Target, the ribonuclease P protein component from Bacillota: MRKSLRLTKNLEFINVYKSGRRFTNPFFTMYAKKNELGYSRLGVSVSKKVGNSVVRNKIKRRIKEIFRINYDFIKDGWDIVFSVKPPAAKLDYGSIEREIITLLKRGRIYSDKKVYNFNDTVL

Starting minibinder: QSLSDYLQELVDSYDLSDLDDFVELLKIVNRFEKAGNIEAAKILAEILKKKVENSDATVDITGGDGDDDEEITYLEIVEIVLKELDEQ

Modelled complex:
């Protein structure tokens, strides 16, 4: 069975806010904190300023999907919360994915597991 | 200038309708706590509580093993922080 990948308690969520590292762009802020679990977990926070419940649930669902699909590239042992800013409501899926991955890379939580193309390396 | 007045001015310099500003103030409470200054941590958290107690501001939390979204108010967040500080 897959381990739970989501933050499960208000206190764990609040502790990521209180003592996590902060990385931000115009669409999202990422808060990230080391944990002792051997695997990484996701929380998503969306204020009512972002939109109605349909808009908020859609963007939450997309961020969960992006995390799930990219899990093998995400380093183990991190509690990660994305706070969604109002401009993100207008982004398409590919733009959301790009911005989320960029924040993970800035936090050094994203491992590039792509095999280098030999032509790119030789240039 | 008293500690309470200083911390009040600090809080008033932030826009608490902005989630990032609210979180930054929570980080400052945590820094006081980690430095052993529990008095300053409690004073700052109490000022935050008064600032948000009449606010409808909420955060939707998606964490957990269930399918249900959880909505938590800024007031509830600050109350949890105060409870932790009282356990010091």
């Amino acid at each position: 069975m897959r381990k739970s990948l989501r933050l499960t308690k208000n206190l764990e969520f609040i502790n990521v806010y209180k003592s996590g590292r902060r990385f931000t762009n115009p669409f999202f802020t990422m808060y990230a904190k080391k944990n002792e679990l051997g695997y990484s977990r996701l929380g998503v926070s969306v204020s009512k300023k972002v939109g109605n419940s349909v808009v908020r649930n859609k963007i939450k669902r997309r961020i969960k999907e992006i995390f799930r699909i990219n899990y093998d590239f995400i380093k183990d042992g991190w509690d990660i919360v994305f706070s969604v800013k109002p401009p993100a409501a207008k982004l398409d899926y590919g733009s959301i994915e790009r911005e989320i991955i960029t924040l993970l890379k800035r936090g050094r939580i994203y491992s590039d597991k792509k095999v280098y193309n030999f032509n790119d390396t030789v240039l | 200038q008293s500690l309470s007045d200083y911390l009040q001015e600090l809080v008033d310099s932030y826009d608490l309708s902005d989630l990032d500003d609210f979180v930054e103030l929570l980080k400052i409470v945590n820094r006081f706590e980690k430095a052993g200054n529990i008095e300053a941590a409690k004073i700052l958290a109490e000022i935050l509580k008064k600032k948000v107690e009449n606010s409808d501001a909420t955060v939707d939390i998606t964490g957990g093993d269930g399918d249900d979204d959880e909505e938590i108010t800024y007031l509830e967040i600050v109350e949890i922080v105060l409870k932790e500080l009282d356990e010091q």

Every structure and binding effect described here was predicted by computation, not measured.

The first mutant was V81R+E84I, in binder helix 4. Val81 had only grazed the target's Ile14 and Lys18, while Glu84 had rested on Leu11 and formed a salt bridge with Lys18. Predicted binding suffered badly, and no reliable complex emerged. Trading an acid for a base near Lys18 may have been unfavorable. The starting design remained the current lead.

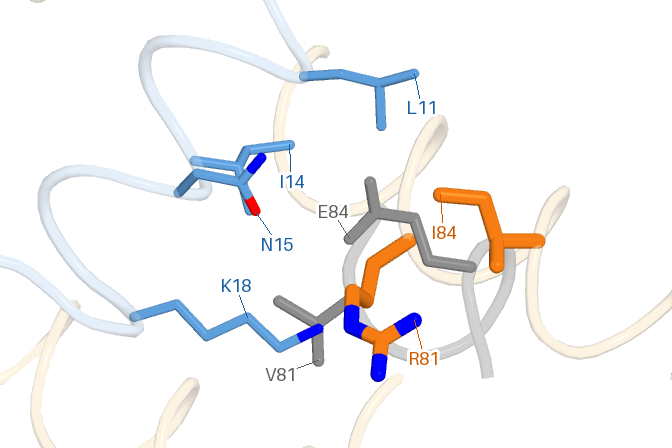
V81R+E84I beside target Leu11, Ile14, Asn15 and Lys18, with old side chains gray, new ones orange and target residues blue. Throughout, dashed lines are the polar contacts of just the one model drawn; a bond that most other predictions lack is treated as absent in the text.

V23G+I72Q+V81Q replaced Val23, which lay against target Tyr17 and Tyr31, Ile72, which met target Asn10, and the peripheral Val81. Predicted affinity fell sharply, and the binder could not be placed with confidence. Lost hydrophobic surface and a helix loosened by glycine were both plausible causes.

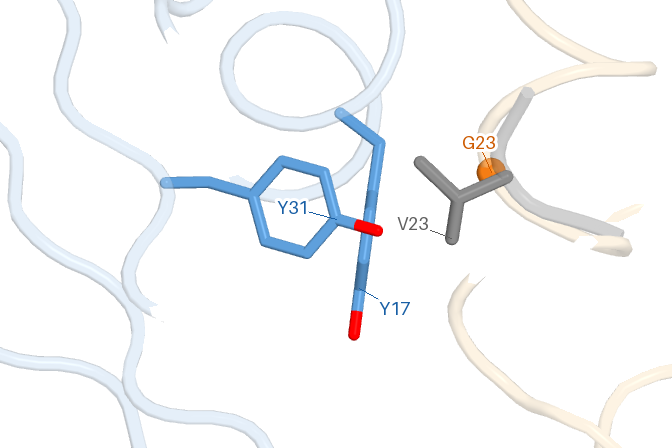
V23G with target Tyr17 and Tyr31.

V23M alone lengthened the helix 2 residue facing those tyrosines. Incorporating it reduced computed affinity. Met23 kept only the Tyr17 contact, and binder Asp20 and Lys27 also lost their hold on Tyr31, although new contacts appeared with target Arg6 and Lys18. Methionine probably fitted less neatly than compact valine.

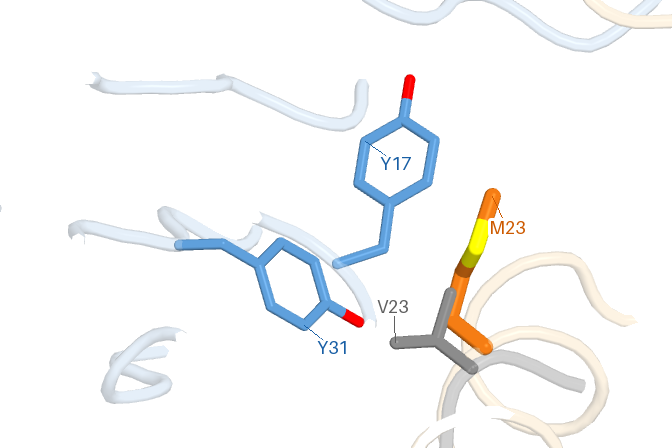
V23M with target Tyr17 and Tyr31.

K27D+V59F+I61M altered helix 2 and strand 1. Lys27 had leaned on target Lys18 and Tyr31 and hydrogen-bonded to the Gly20 backbone, while Val59 and Ile61 had touched target Ser45 and Phe13, respectively. Adding these changes made modelled binding much weaker. With no dependable structure, the loss could not be traced to any one of them.

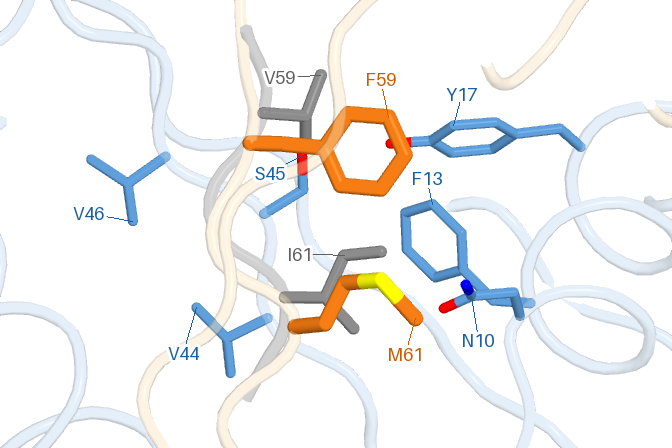
V59F+I61M laid onto the earlier design's pose, near target Phe13, Ser45 and Val46.

T62Q changed a strand 1 residue that paired its backbone with target Val44 and rested against target Lys64. Predicted binding was essentially unaffected, and the change was not kept. Gln62 lost the backbone hydrogen bond but still lay against Lys64, where its longer side chain may have compensated.

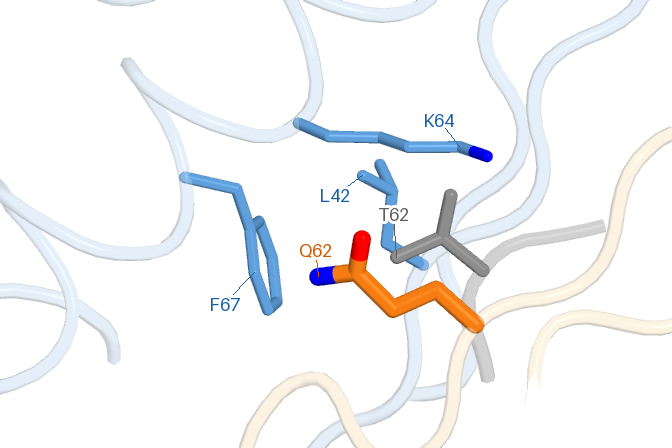
T62Q with target Leu42, Lys64 and Phe67, the old binder laid onto the new pose.

Next came D20E+I61K. Asp20 had formed salt bridges with target Arg22 and Lys85 and hydrogen bonds with Thr29 and Tyr31, and Ile61 had touched target Phe13. Predicted affinity went up, making this mutant the current lead. Glu20 kept the salt bridges and the Thr29 bond. Lys61 still covered Phe13 and added a hydrogen bond to target Asn10. Lysine's hydrocarbon stem and polar tip seemed suited to that mixed surface, though neither change was tested alone.

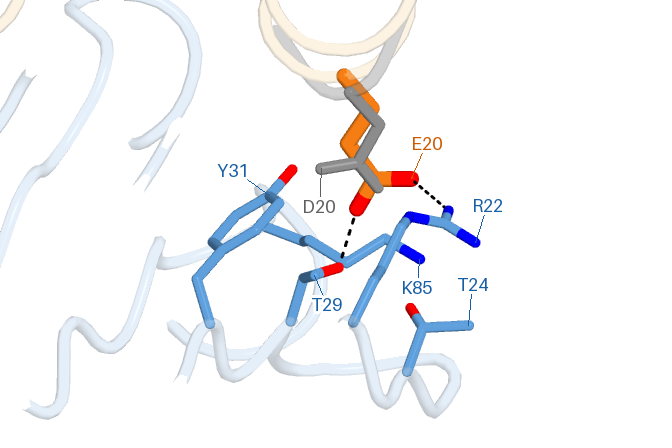
D20E with target Arg22, Thr29, Tyr31 and Lys85.

E70Y replaced a strand 2 glutamate that only skimmed target Thr8 and Asn10. Incorporating it lowered predicted affinity. Tyr70 lay against Asn10 and hydrogen-bonded to it, so the contacts did not explain the loss. Removing negative charge near such a basic target may have mattered.

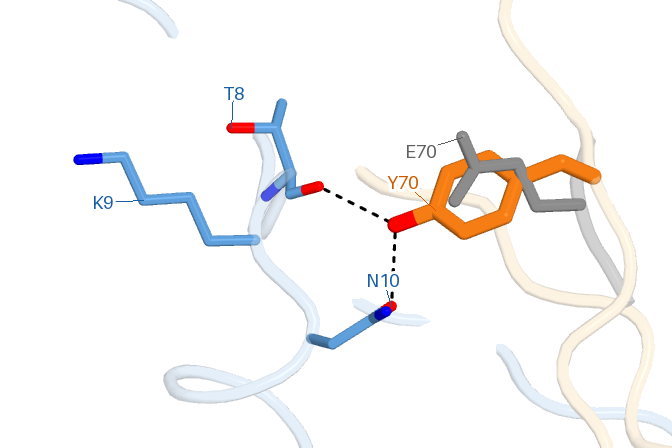
E70Y with target Thr8, Lys9 and Asn10.

V59Y+I72Y+V81W put aromatics where Val59 had met target Ser45, Ile72 had met Asn10, and Val81 had brushed Ile14 and Lys18. Together they made modelled binding far weaker. No credible bound arrangement was found, perhaps because the rings were too bulky.

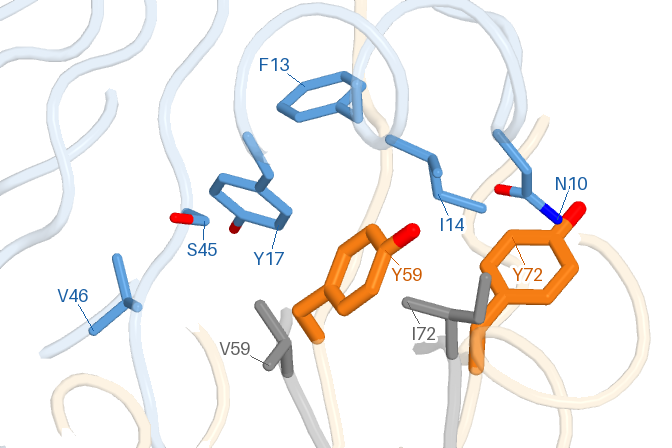
V59Y+I72Y laid onto the earlier design's pose, near target Asn10, Phe13 and Ser45.

T62S+E70Y combined the same change at the lightly engaged Glu70 with a trimming of Thr62, which hydrogen-bonded to the target's Val44 backbone and nestled against Val44 and Lys64. Computed binding suffered. Neither new residue held a stable target contact, suggesting that this edge of the binder had loosened.

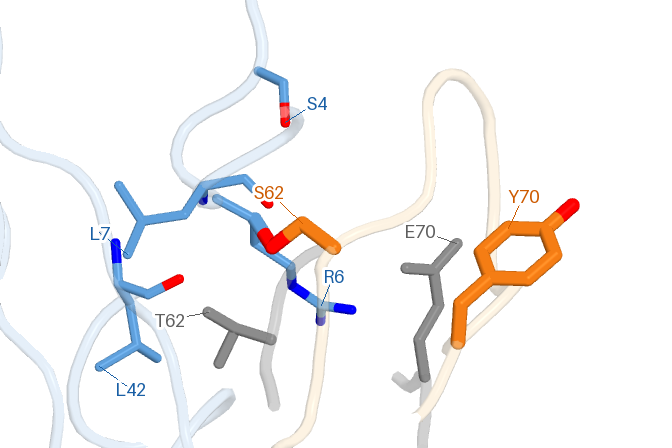
T62S+E70Y with target Ser4, Arg6, Leu7 and Leu42, the old binder laid onto the new pose.

E71L+E84F exchanged acids for hydrophobic residues. Glu71 had formed a salt bridge with target Lys48, and Glu84 had touched target Leu11. Predicted affinity dropped steeply. Phe84 still reached Leu11, but Leu71 found no lasting partner and the binder shifted. Its Leu19 gained contacts while its Lys27 let go of target Tyr31 and the Tyr17 and Gly20 backbones. The missing salt bridge may have contributed.

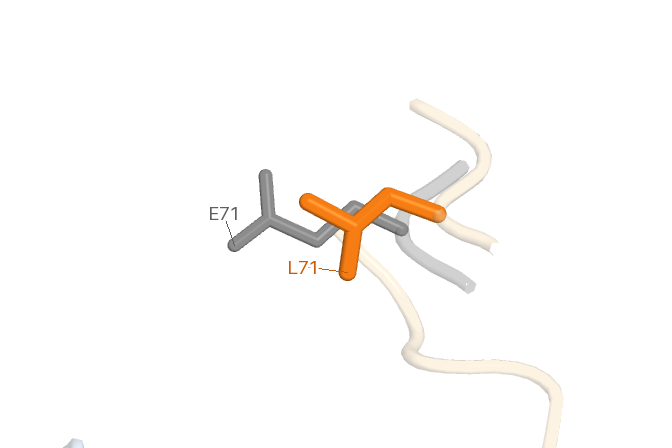
E71L, with the old binder laid onto the new pose and no target residue near enough to draw.

N30E changed a helix 2 asparagine lying against target Lys18. Incorporating it greatly reduced computed affinity. Glu30 still touched Lys18 but formed no salt bridge, and binder Ile80 gained contact with target Asn10. These small differences did not account for so large a loss.

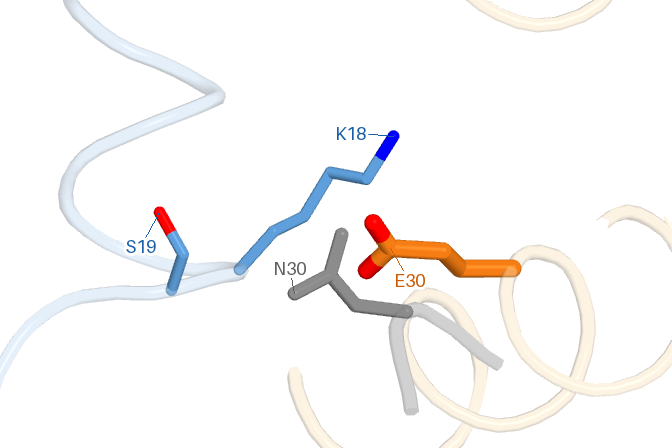
N30E with target Lys18 and Ser19.

T62S alone removed a methyl group from the threonine beside target Val44 and Lys64. It made predicted binding weaker. Ser62 preserved the backbone pairing and hydrogen-bonded to Lys64, but lost its side-chain bond to Val44 and its close fit against both residues. Since glutamine had been tolerated earlier, the position probably needed enough bulk to lean on Lys64.

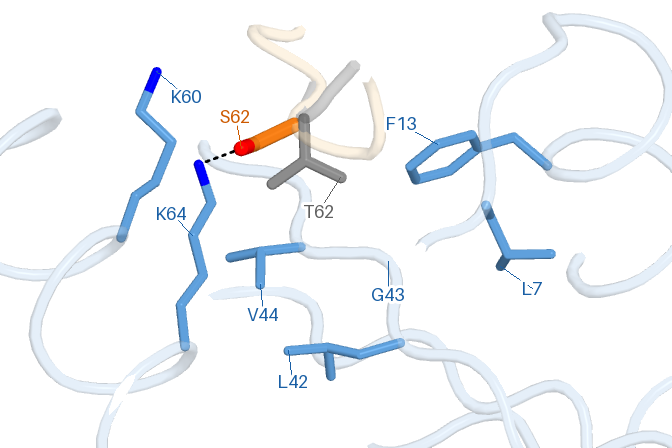
T62S with target Val44, Lys60 and Lys64.

E20K+E71D+I72S altered Glu20, which engaged target Arg22, Thr29 and Lys85, Glu71, which paired with target Lys48, and Ile72, which touched target Asn10. Modelled binding suffered severely, leaving no trustworthy complex. Repulsion between Lys20 and the basic patch was a likely cause, although the other changes could have shared the blame.

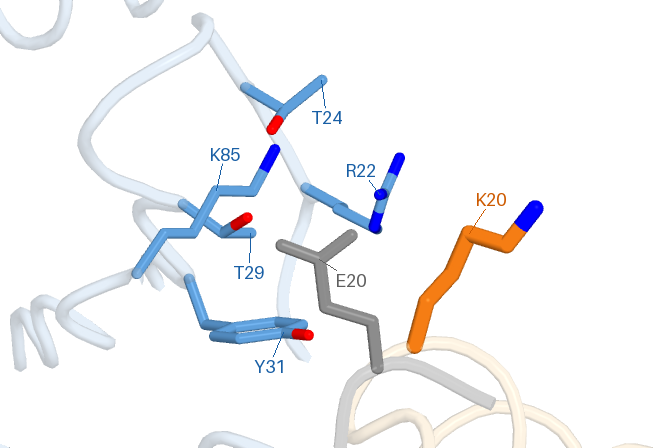
E20K with target Arg22, Thr29, Tyr31 and Lys85.

K27R replaced a lysine that, in the current lead, hydrogen-bonded to the target's Tyr17 and Gly20 backbones and lay along Tyr17, Lys18 and Tyr31. Predicted affinity rose, and this mutant became the current lead. Arg27 kept those bonds and reached target Arg22 despite their like charges. Binder Leu19, Asn30 and Thr58 gained contacts with target Ser47, Lys18 and Lys48, respectively, while Glu20 lost its bridge to Lys85. Arginine's broad guanidinium group may have suited the backbone carbonyls better.

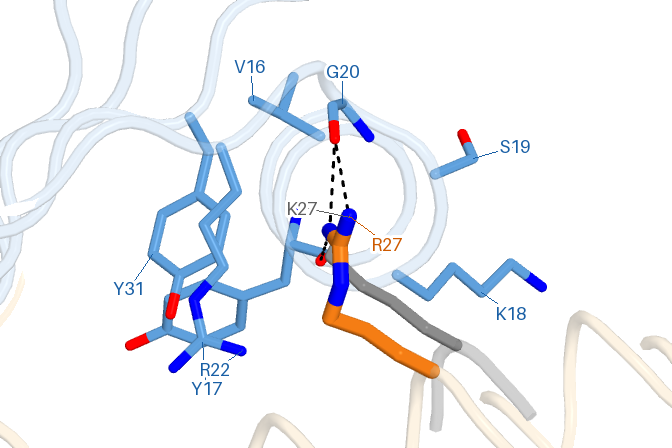
K27R with target Tyr17, Lys18, Gly20, Arg22 and Tyr31.

V23M was then made in this lead, where Val23 still sat against target Tyr17 and Tyr31. Incorporating it reduced predicted affinity again. This time Met23 touched both rings, so lost contacts were not the explanation, and a poorer shape match remained the likeliest one.

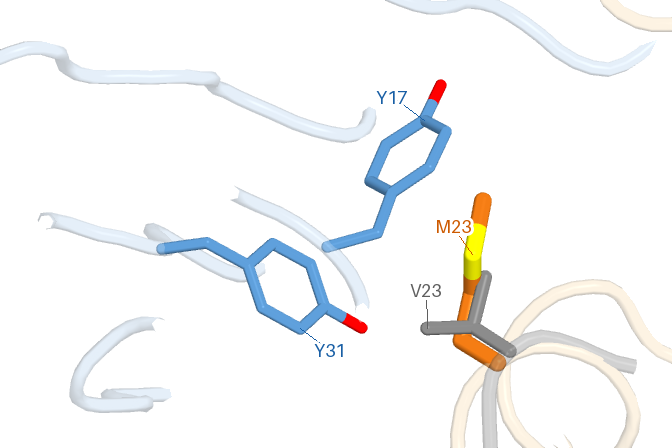
V23M beside target Tyr17 and Tyr31.

L19F+N30H+D60E spanned helix 2 and strand 1. Leu19 had touched target Ser47, and Asn30 had bonded to the target's Lys18 backbone. Asp60 had paired its backbone with target Val46, bridged to Arg56 and rested on Lys60. Adding these changes made modelled binding tighter, and the mutant became the current lead. Phe19 settled on target Tyr17, His30 met Lys18 and Ser19, and Glu60 kept the backbone pairing while bridging to both Arg56 and Lys60. Binder Lys61 also gained a bond to the target's Thr8 backbone, though Thr58 lost its bond to Lys48. Aromatic packing and glutamate's longer reach could each have helped, but neither was isolated.

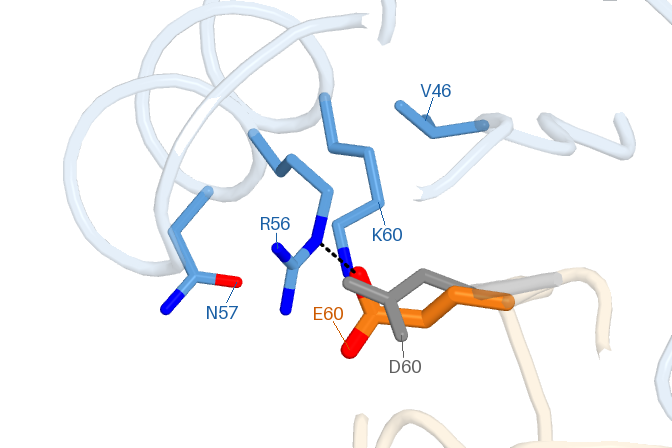
D60E with target Val46, Arg56, Asn57 and Lys60.

T62S+E70Y was repeated in this background, with Thr62 still against target Val44 and Lys64 and Glu70 at the fringe of Thr8 and Asn10. Predicted binding suffered heavily. Ser62 kept the backbone pairing and bonded to Lys64, and Tyr70 bonded to Asn10, but binder Lys61 lost its Thr8 bond and its packing against Asn10. Tyrosine may have competed with Lys61, compounding the cost of the smaller serine.

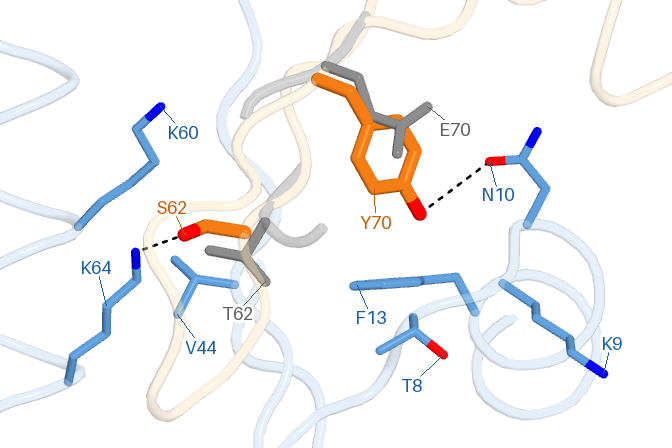
T62S+E70Y with target Thr8, Asn10, Val44, Lys60 and Lys64.

The best design overall carried L19F+D20E+K27R+N30H+D60E+I61K. It was predicted to bind far better than the starting design, with a confidently modelled interface.

Final sequence: QSLSDYLQELVDSYDLSDFEDFVELLRIVHRFEKAGNIEAAKILAEILKKKVENSDATVEKTGGDGDDDEEITYLEIVEIVLKELDEQ

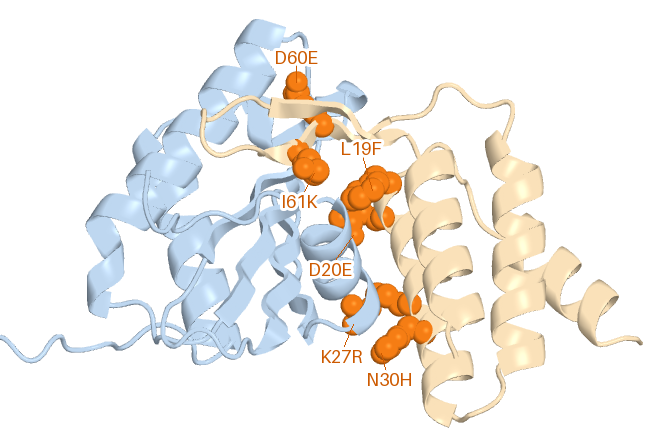
The whole final complex, with the target pale blue, the binder pale orange and side chains that differ from the start as orange spheres.

The predictions favored a binder that paired a strand with the target's backbone and met its basic side chains with acids. Binder Glu60 and Thr62 paired with target Val46 and Val44. Salt bridges ran from Glu60 to target Arg56 and Lys60, from Asp69 to Lys60, from Glu71 to Lys48, from Asp67 to Arg6 and from Glu24 to Arg22.

Along helix 2, the clearest preferences were for compact valine at 23, against target Tyr17 and Tyr31, and arginine at 27, donating hydrogen bonds to the target backbone. An aromatic at 19, glutamate at 20 and 60, histidine at 30 and lysine at 61 were supported only in combination. Binder Val59, Ile72, Ile77 and Ile80 supplied aliphatic packing around target Ser45, Asn10 and Ile14.

The predictions disfavored methionine at 23, glutamate at 30, serine at 62 and tyrosine at 70. Less directly, the combined mutants argued against large aromatics at 59, 72 and 81, and against giving up the acids at 20, 71 and 84.